# An antibody interface with Pro-resilin-like 113

Our target was Pro-resilin-like 113 from Pleocyemata, possibly just one domain of it: MIAPAAYEYQYGVLDDESGNDFGHEESRNDQATSGRYYVLLPDGRVQTVLYSVNGEEGFVADVSYARRR

Our starting binder was an antibody Fv: VH: EVQLQQSGPGLVKPSQTLSLTCAISGDSISSRGITWNWIRQSPSRGLEWLGRTDPHLKGLNDYAVSVKSRITINPDTSKNQFSLQLNSVTPEDTAVYYCARQVLGVRGGPLDDYFDVWGQGTMVTVSS VL: QAVVTQPASVSGSPGQSITISCTGTSSDVRSLRYVSWYQQHPGKAPKLIIYEVTERPSGISYRFSGSKSGNTASLTISGLQAEDEANYYCSSGLFKPSFGGGTKVTVL

Predicted complex (target, then binder):
Amino acid sequence: MIAPAAYEYQYGVLDDESGNDFGHEESRNDQATSGRYYVLLPDGRVQTVLYSVNGEEGFVADVSYARRR
Amino acid sequence: EVQLQQSGPGLVKPSQTLSLTCAISGDSISSRGITWNWIRQSPSRGLEWLGRTDPHLKGLNDYAVSVKSRITINPDTSKNQFSLQLNSVTPEDTAVYYCARQVLGVRGGPLDDYFDVWGQGTMVTVSS
Amino acid sequence: QAVVTQPASVSGSPGQSITISCTGTSSDVRSLRYVSWYQQHPGKAPKLIIYEVTERPSGISYRFSGSKSGNTASLTISGLQAEDEANYYCSSGLFKPSFGGGTKVTVL
């Protein structure tokens, strides 16, 4: 019997001295993996990527940008 | 105006499956930047997030660790609704169950997710 | 295990201002970065009253304001009225939402 894959993790950095602001989370439940990450860009916008990985669809991502409040 | 209407039985016997449905009006279940959630509330545990689905990302599901082995949330895009199934219930699962629309906070920086619309709630009692 | 904690109750007289705290319990400073607040009257679903720490949705009285300092977010209700008597929950969390234990507001 094969147990379904299951995991999750997250990490992030918020450091005003270096100007870094980014983070990432991911989880998997059996055949589907999903996550999102964000990063503060040099121009002051934050790039956020929502993504999923499904065997049939492969890697699918939704990228958005917004200025940090 | 976005509204969430819940339906499903309020009494479930131990070891059976709790099943609830949430119908969405005024919004599409496939809306970008939106997730569809189940949250329950009991006197002993307060508000407890159970999980979410994001049909925009092809039915991506994310579940609370406490229920991950027993929960399934299924979107039905053709009916513009989503469901909760919680298997093998015990009296500890007695609670008011809410569906809720979550706006993913991608505006202006790091994720600031919030629940802007809630269903009316369904009291579910798990008892013989 | 809650990411945030709230006092169990706060009371005030009509017309006064009261403040409800929401304090992060995680060492990760990002866990209290953005906070939302919910009002719940008995027998009703929660209602969003503050998101993104300070923002009010349409239809929410300006008497409700939010702020944050350090590892504590605050909801302030000015001009306290009888209809403000309810339970108030904060929610935070980096990716997975977590709710505080709730604060019962009593109008004396």

The site was mostly strands. In the starting model, the heavy chain met target L50, Y51 and D62, the light chain met L14, D21 and E25, and both reached R36 and Y38. Binder residues here are marked heavy or light, and unmarked residues belong to the target. Numbering runs sequentially along each chain, not by an antibody scheme.

All structures and binding outcomes came from computation, and none was measured. Each mutant was compared with the working design, the best one up to that point.

## Around target Y38

We began with light L94->E, and the predicted effect was positive. This CDR-L3 leucine had only grazed target Q10, whereas glutamate packed against Y38 and hydrogen-bonded to it. A carboxylate is a good partner for a tyrosine hydroxyl, which probably explained the gain. Light K96 also picked up a salt bridge with E25. This became the working design.

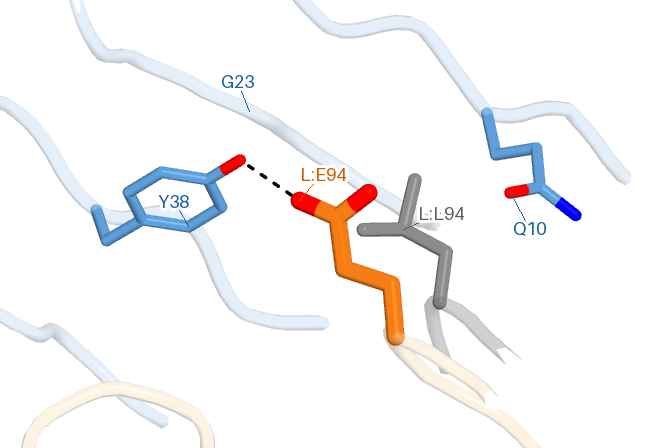
Light L94->E beside target Q10, G23 and Y38, with the old side chain gray, the new one orange and target residues blue. Here and below, any dashes link polar atoms that lie close in one sampled model; only those that persist from model to model count as bonds in the text.

With heavy L111->I + light R33->K, the modelled interface deteriorated. Isoleucine kept the packing on Y38 and added V46, while lysine retained the L14 contact and D21 salt bridge and added a hydrogen bond to Y38. Those local changes did not explain the decline. Elsewhere, though, heavy L57 lost a backbone hydrogen bond to S52, and light K96 lost its bridge to E25. We kept neither substitution.

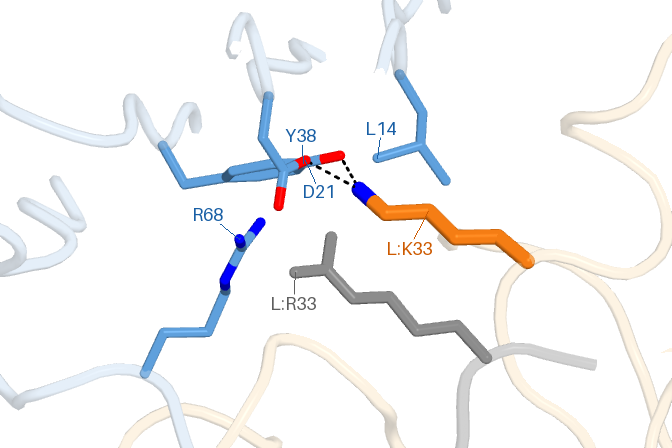
Light R33->K with target L14, D21, Y38 and R68.

## Heavy CDR-H2 and CDR-H3

Next came heavy H56->Y + heavy L57->V, and the modelled interface improved. Tyrosine still packed on target D62, though without histidine's hydrogen bond. Valine packed on Y51 as well as L50, and the backbone bond to S52 passed from heavy 57 to heavy K58. Heavy N61 gained a backbone bond to S34. The loop seemed to settle better against the strands, but neither substitution could be credited alone. Both entered the working design.

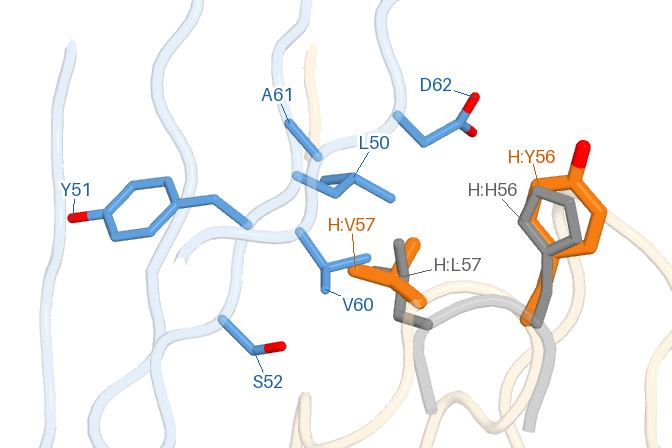
Heavy L57->V and heavy H56->Y among target L50, Y51, S52, V60, A61 and D62.

Heavy R107->N + light T54->S had a neutral predicted effect. The arginine had merely brushed R68, and asparagine found no lasting partner. Light 54 made no steady contact in either form, so there was apparently little to gain or lose. The working design stood.

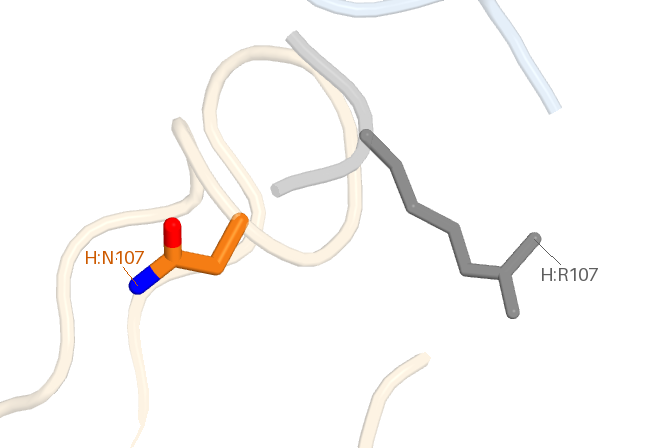
Heavy R107->N, with the old binder laid onto the new pose and no target residue near enough to draw.

For heavy L60->G, the predicted effect was strongly negative. Leucine had packed on S34 and L50, while glycine hardly reached S34. Removing the side chain probably left a hydrophobic gap and loosened the loop, and new salt bridges from heavy K58 to E57 and light E55 to R69 did not compensate. Leucine stayed.

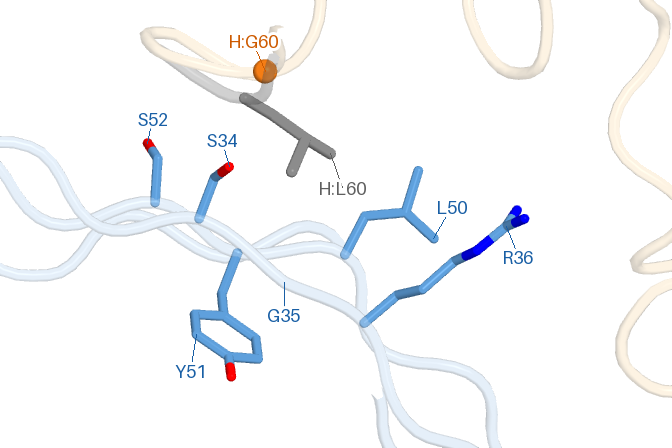
Heavy L60->G near target S34, R36, L50 and Y51.

The mutant heavy R52->M + heavy D54->Y + heavy V106->D + heavy R107->N improved the modelled interface. Methionine made no steady contact, but removed a positive charge near target R36. At heavy 54, an aspartate that had just skimmed L50 gave way to a ring that packed on L50 and D62 and hydrogen-bonded to D62. Heavy D106 stayed peripheral, and heavy N107 packed on R69. Less repulsion and a better-fitting side chain at heavy 54 were plausible causes, though neither was isolated. All four substitutions were carried forward.

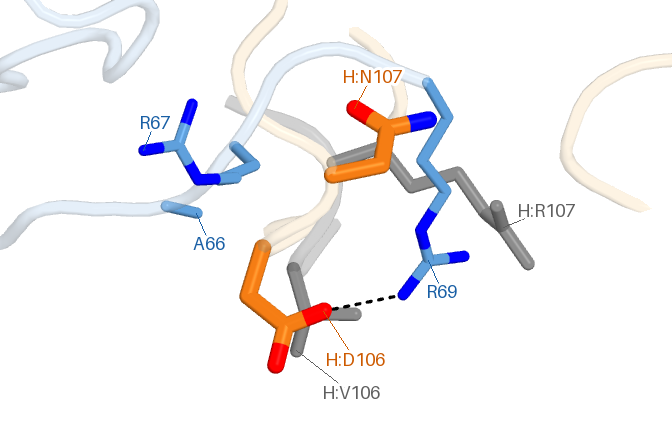
Heavy R107->N and heavy V106->D beside target A66, R67 and R69.

Heavy N107->F left the modelled interface essentially unchanged. The position traded packing on R69 for packing on Y38 and V46. A ring on hydrophobic neighbors was reasonable chemistry, but the exchange seemed to be an even one, and we retained asparagine.

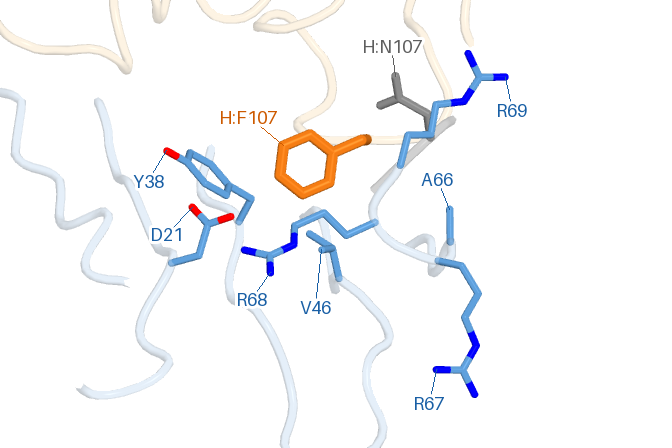
Heavy N107->F with target Y38, V46 and R69.

With heavy Y54->L + heavy L60->I + heavy D106->Y + light K96->R, the predicted effect was negative. Heavy L54 lost the L50 packing and the D62 hydrogen bond, although heavy Y106 now bonded to D62. Heavy I60 kept L50 but moved from S34 and Y51 toward V60, A61 and D62. Light R96 packed on E25 and hydrogen-bonded to S27, without lysine's salt bridges to E8 and E25. Heavy R32 and heavy Y56 also stopped packing on D62. Any of these losses could have mattered, and the mutant was set aside.

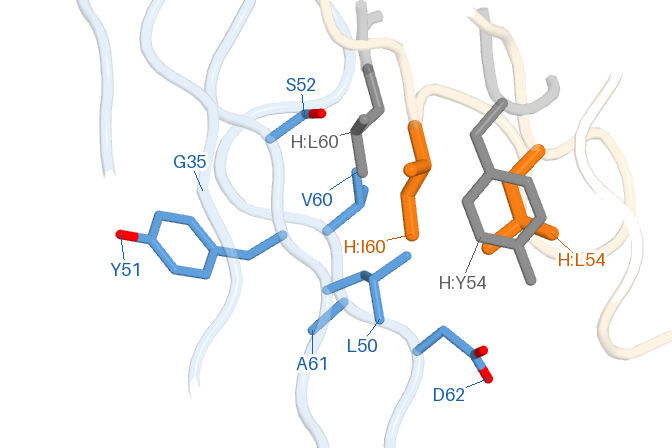
Heavy L60->I and heavy Y54->L near target L50, Y51, V60 and D62.

The reversal heavy N107->R made no appreciable predicted difference. Packing on R69 gave way to a backbone hydrogen bond with T48. Since asparagine, phenylalanine and arginine fared alike, this position was unlikely to have driven the earlier four-substitution gain. Asparagine remained.

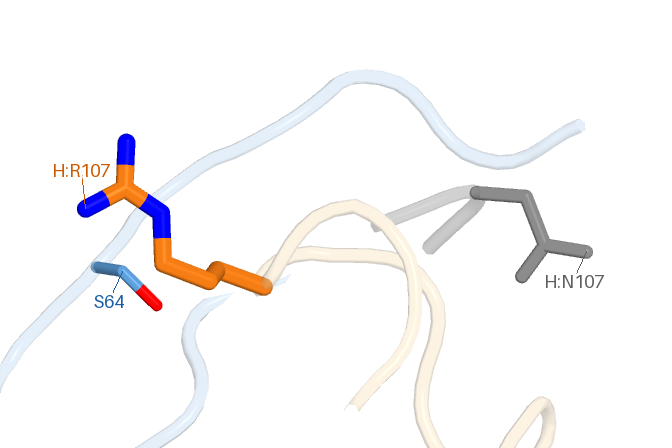
Heavy N107->R near target S64, with the old binder laid onto the new pose.

## Across the target's strands, from L14 to D62

With heavy R32->P + heavy L60->M + heavy P110->G + light R30->G, the modelled interface deteriorated sharply. Heavy R32 had packed on D62, formed a salt bridge with it and hydrogen-bonded to the V63 backbone; proline did none of this. Light G30 gave up packing on G12, V13 and L14, and heavy G110 exchanged Y38 packing for a backbone bond to R36. Methionine still covered L50 and Y51. Losing several separate footholds probably caused the fall, and nothing was retained.

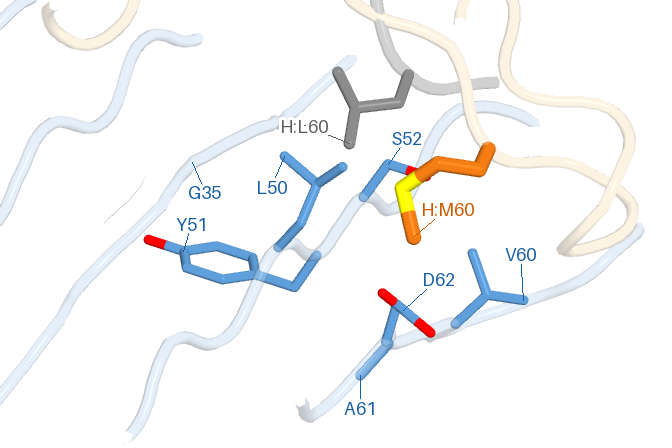
Heavy L60->M among target L50, Y51, V60 and A61.

The predicted effect of heavy K58->R was neutral. Arginine lost some packing on E57 but preserved the salt bridge to it and the backbone bond to S52. Either positive side chain seemed to serve, and lysine stayed.

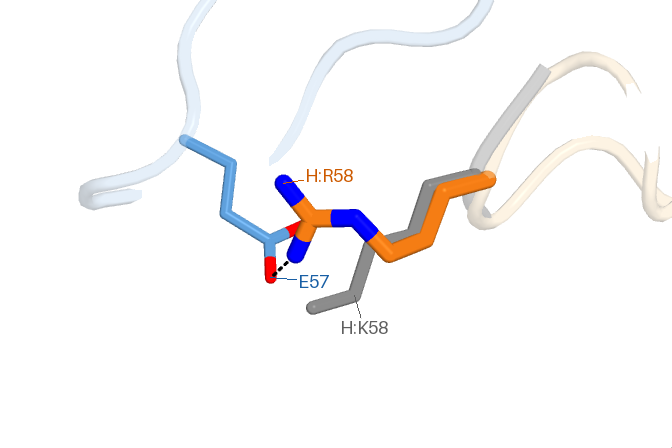
Heavy K58->R beside target E57.

Heavy V57->Q + light R30->L had a strongly negative predicted effect. Valine had packed on Y51, V60, A61 and D62. Glutamine kept V60 and A61 and hydrogen-bonded to the backbone of L50, V60 and D62, while heavy R32 lost packing on D62 and heavy L60 on S34. Leucine preserved the contacts of light R30, though not its charge. A longer, polar group may have crowded the valine's niche, but the light substitution could not be cleared. We dropped both.

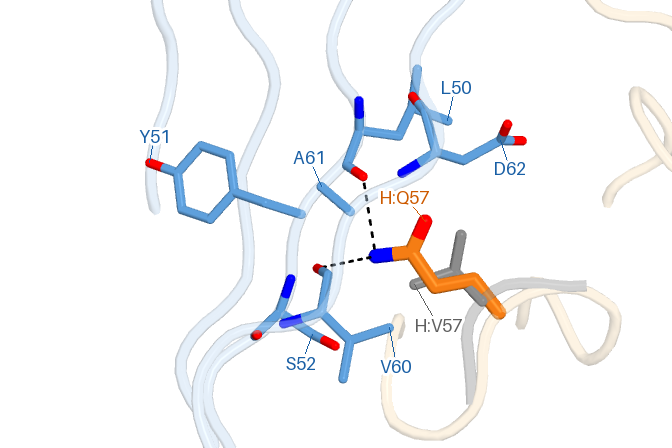
Heavy V57->Q among target L50, Y51, V60, A61 and D62.

After heavy N61->S, the modelled interface was about as good as before. The hydrogen bond to S34 survived, presumably because it came from the binder's backbone. Light R33 lost its L14 packing with no evident cost. The working design was unchanged.

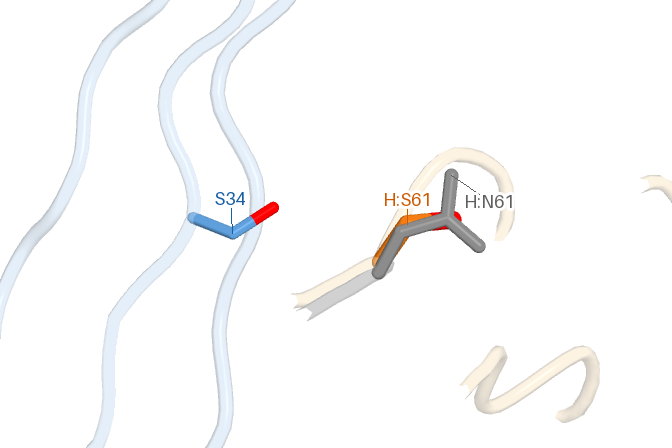
Heavy N61->S beside target S34.

Heavy Y54->F + heavy L104->Y made the modelled interface deteriorate. Phenylalanine, lacking the hydroxyl, could not hydrogen-bond to D62, and it also lost L50. Heavy Y104 kept its position's L50 packing and bonded to D62 instead. However, heavy R32 and heavy Y56 no longer packed on D62, nor heavy V57 on Y51. Moving the hydroxyl apparently disturbed the surrounding fit, and we did not keep the pair.

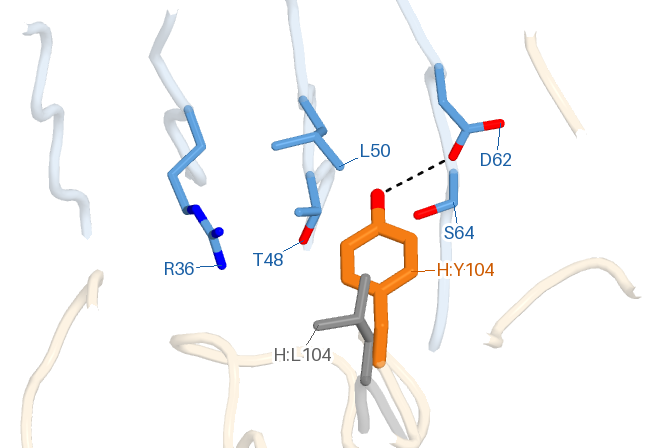
Heavy L104->Y with target R36, T48, L50, D62 and S64.

For heavy R32->T + light R33->Q, the predicted effect was negative. Threonine scarcely reached D62, and glutamine lost both the L14 packing and the D21 salt bridge. Light R30 took over the bridge to D21 but left G12. Shorter, neutral side chains probably suited these acidic partners less well, so both arginines remained.

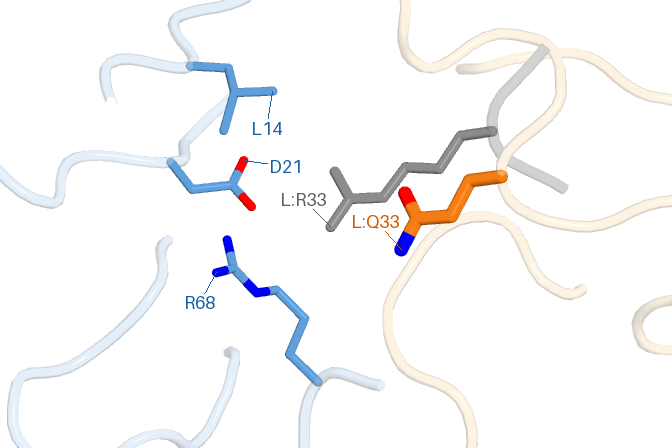
Light R33->Q with target L14, D21 and R68.

Heavy N61->L was neutral in the prediction. Like asparagine and serine, leucine kept the backbone bond to S34, suggesting that the side chain mattered little here. We stayed with asparagine.

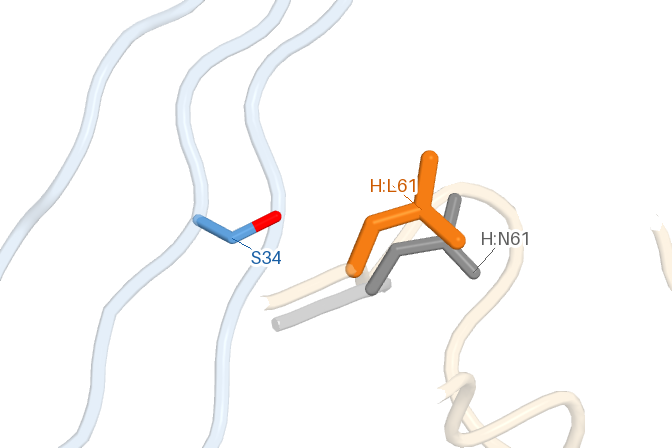
Heavy N61->L beside target S34.

## The whole interface

The best design overall combined light L94->E with heavy R52->M + heavy D54->Y + heavy H56->Y + heavy L57->V + heavy V106->D + heavy R107->N. It was predicted to be far better than the start, with a confidently modelled interface.

Its sequence was: VH: EVQLQQSGPGLVKPSQTLSLTCAISGDSISSRGITWNWIRQSPSRGLEWLGMTYPYVKGLNDYAVSVKSRITINPDTSKNQFSLQLNSVTPEDTAVYYCARQVLGDNGGPLDDYFDVWGQGTMVTVSS VL: QAVVTQPASVSGSPGQSITISCTGTSSDVRSLRYVSWYQQHPGKAPKLIIYEVTERPSGISYRFSGSKSGNTASLTISGLQAEDEANYYCSSGEFKPSFGGGTKVTVL

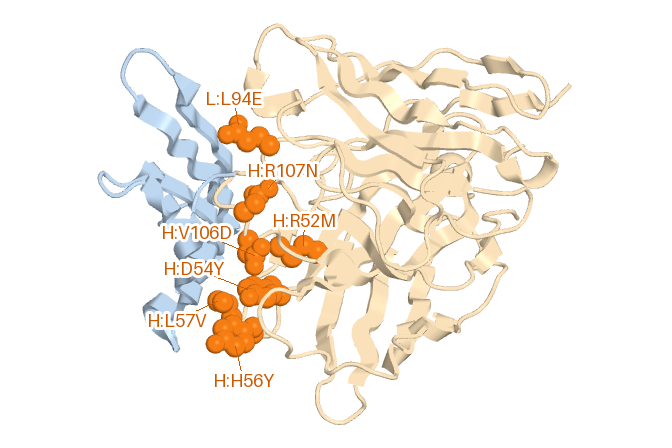
The final complex, with the target pale blue, the binder pale orange and side chains that differ from the start as orange spheres.

So what did this target want? The predictions favored hydrophobic cover over L50 and Y51, most clearly from leucine at heavy 60, with compact valine at heavy 57. Around target D62 they favored arginine at heavy 32 and tyrosines at heavy 54 and 56, although those preferences came from combined substitutions.

On the light side, they favored glutamate at 94 to hydrogen-bond with Y38. The best model also kept light F95 packed between Q10 and Y38, light R30 along G12 to L14, and positive charges at light 33 and 96 facing D21, E8 and E25. Heavy 58 accepted lysine or arginine opposite E57, while heavy 61 and 107 tolerated varied side chains.

Above all, the predictions argued against emptying heavy 60. More tentatively, they disfavored a long polar residue at heavy 57, a positive charge at heavy 52 beside R36, and removing the groups at heavy 32 and 54 that held target D62.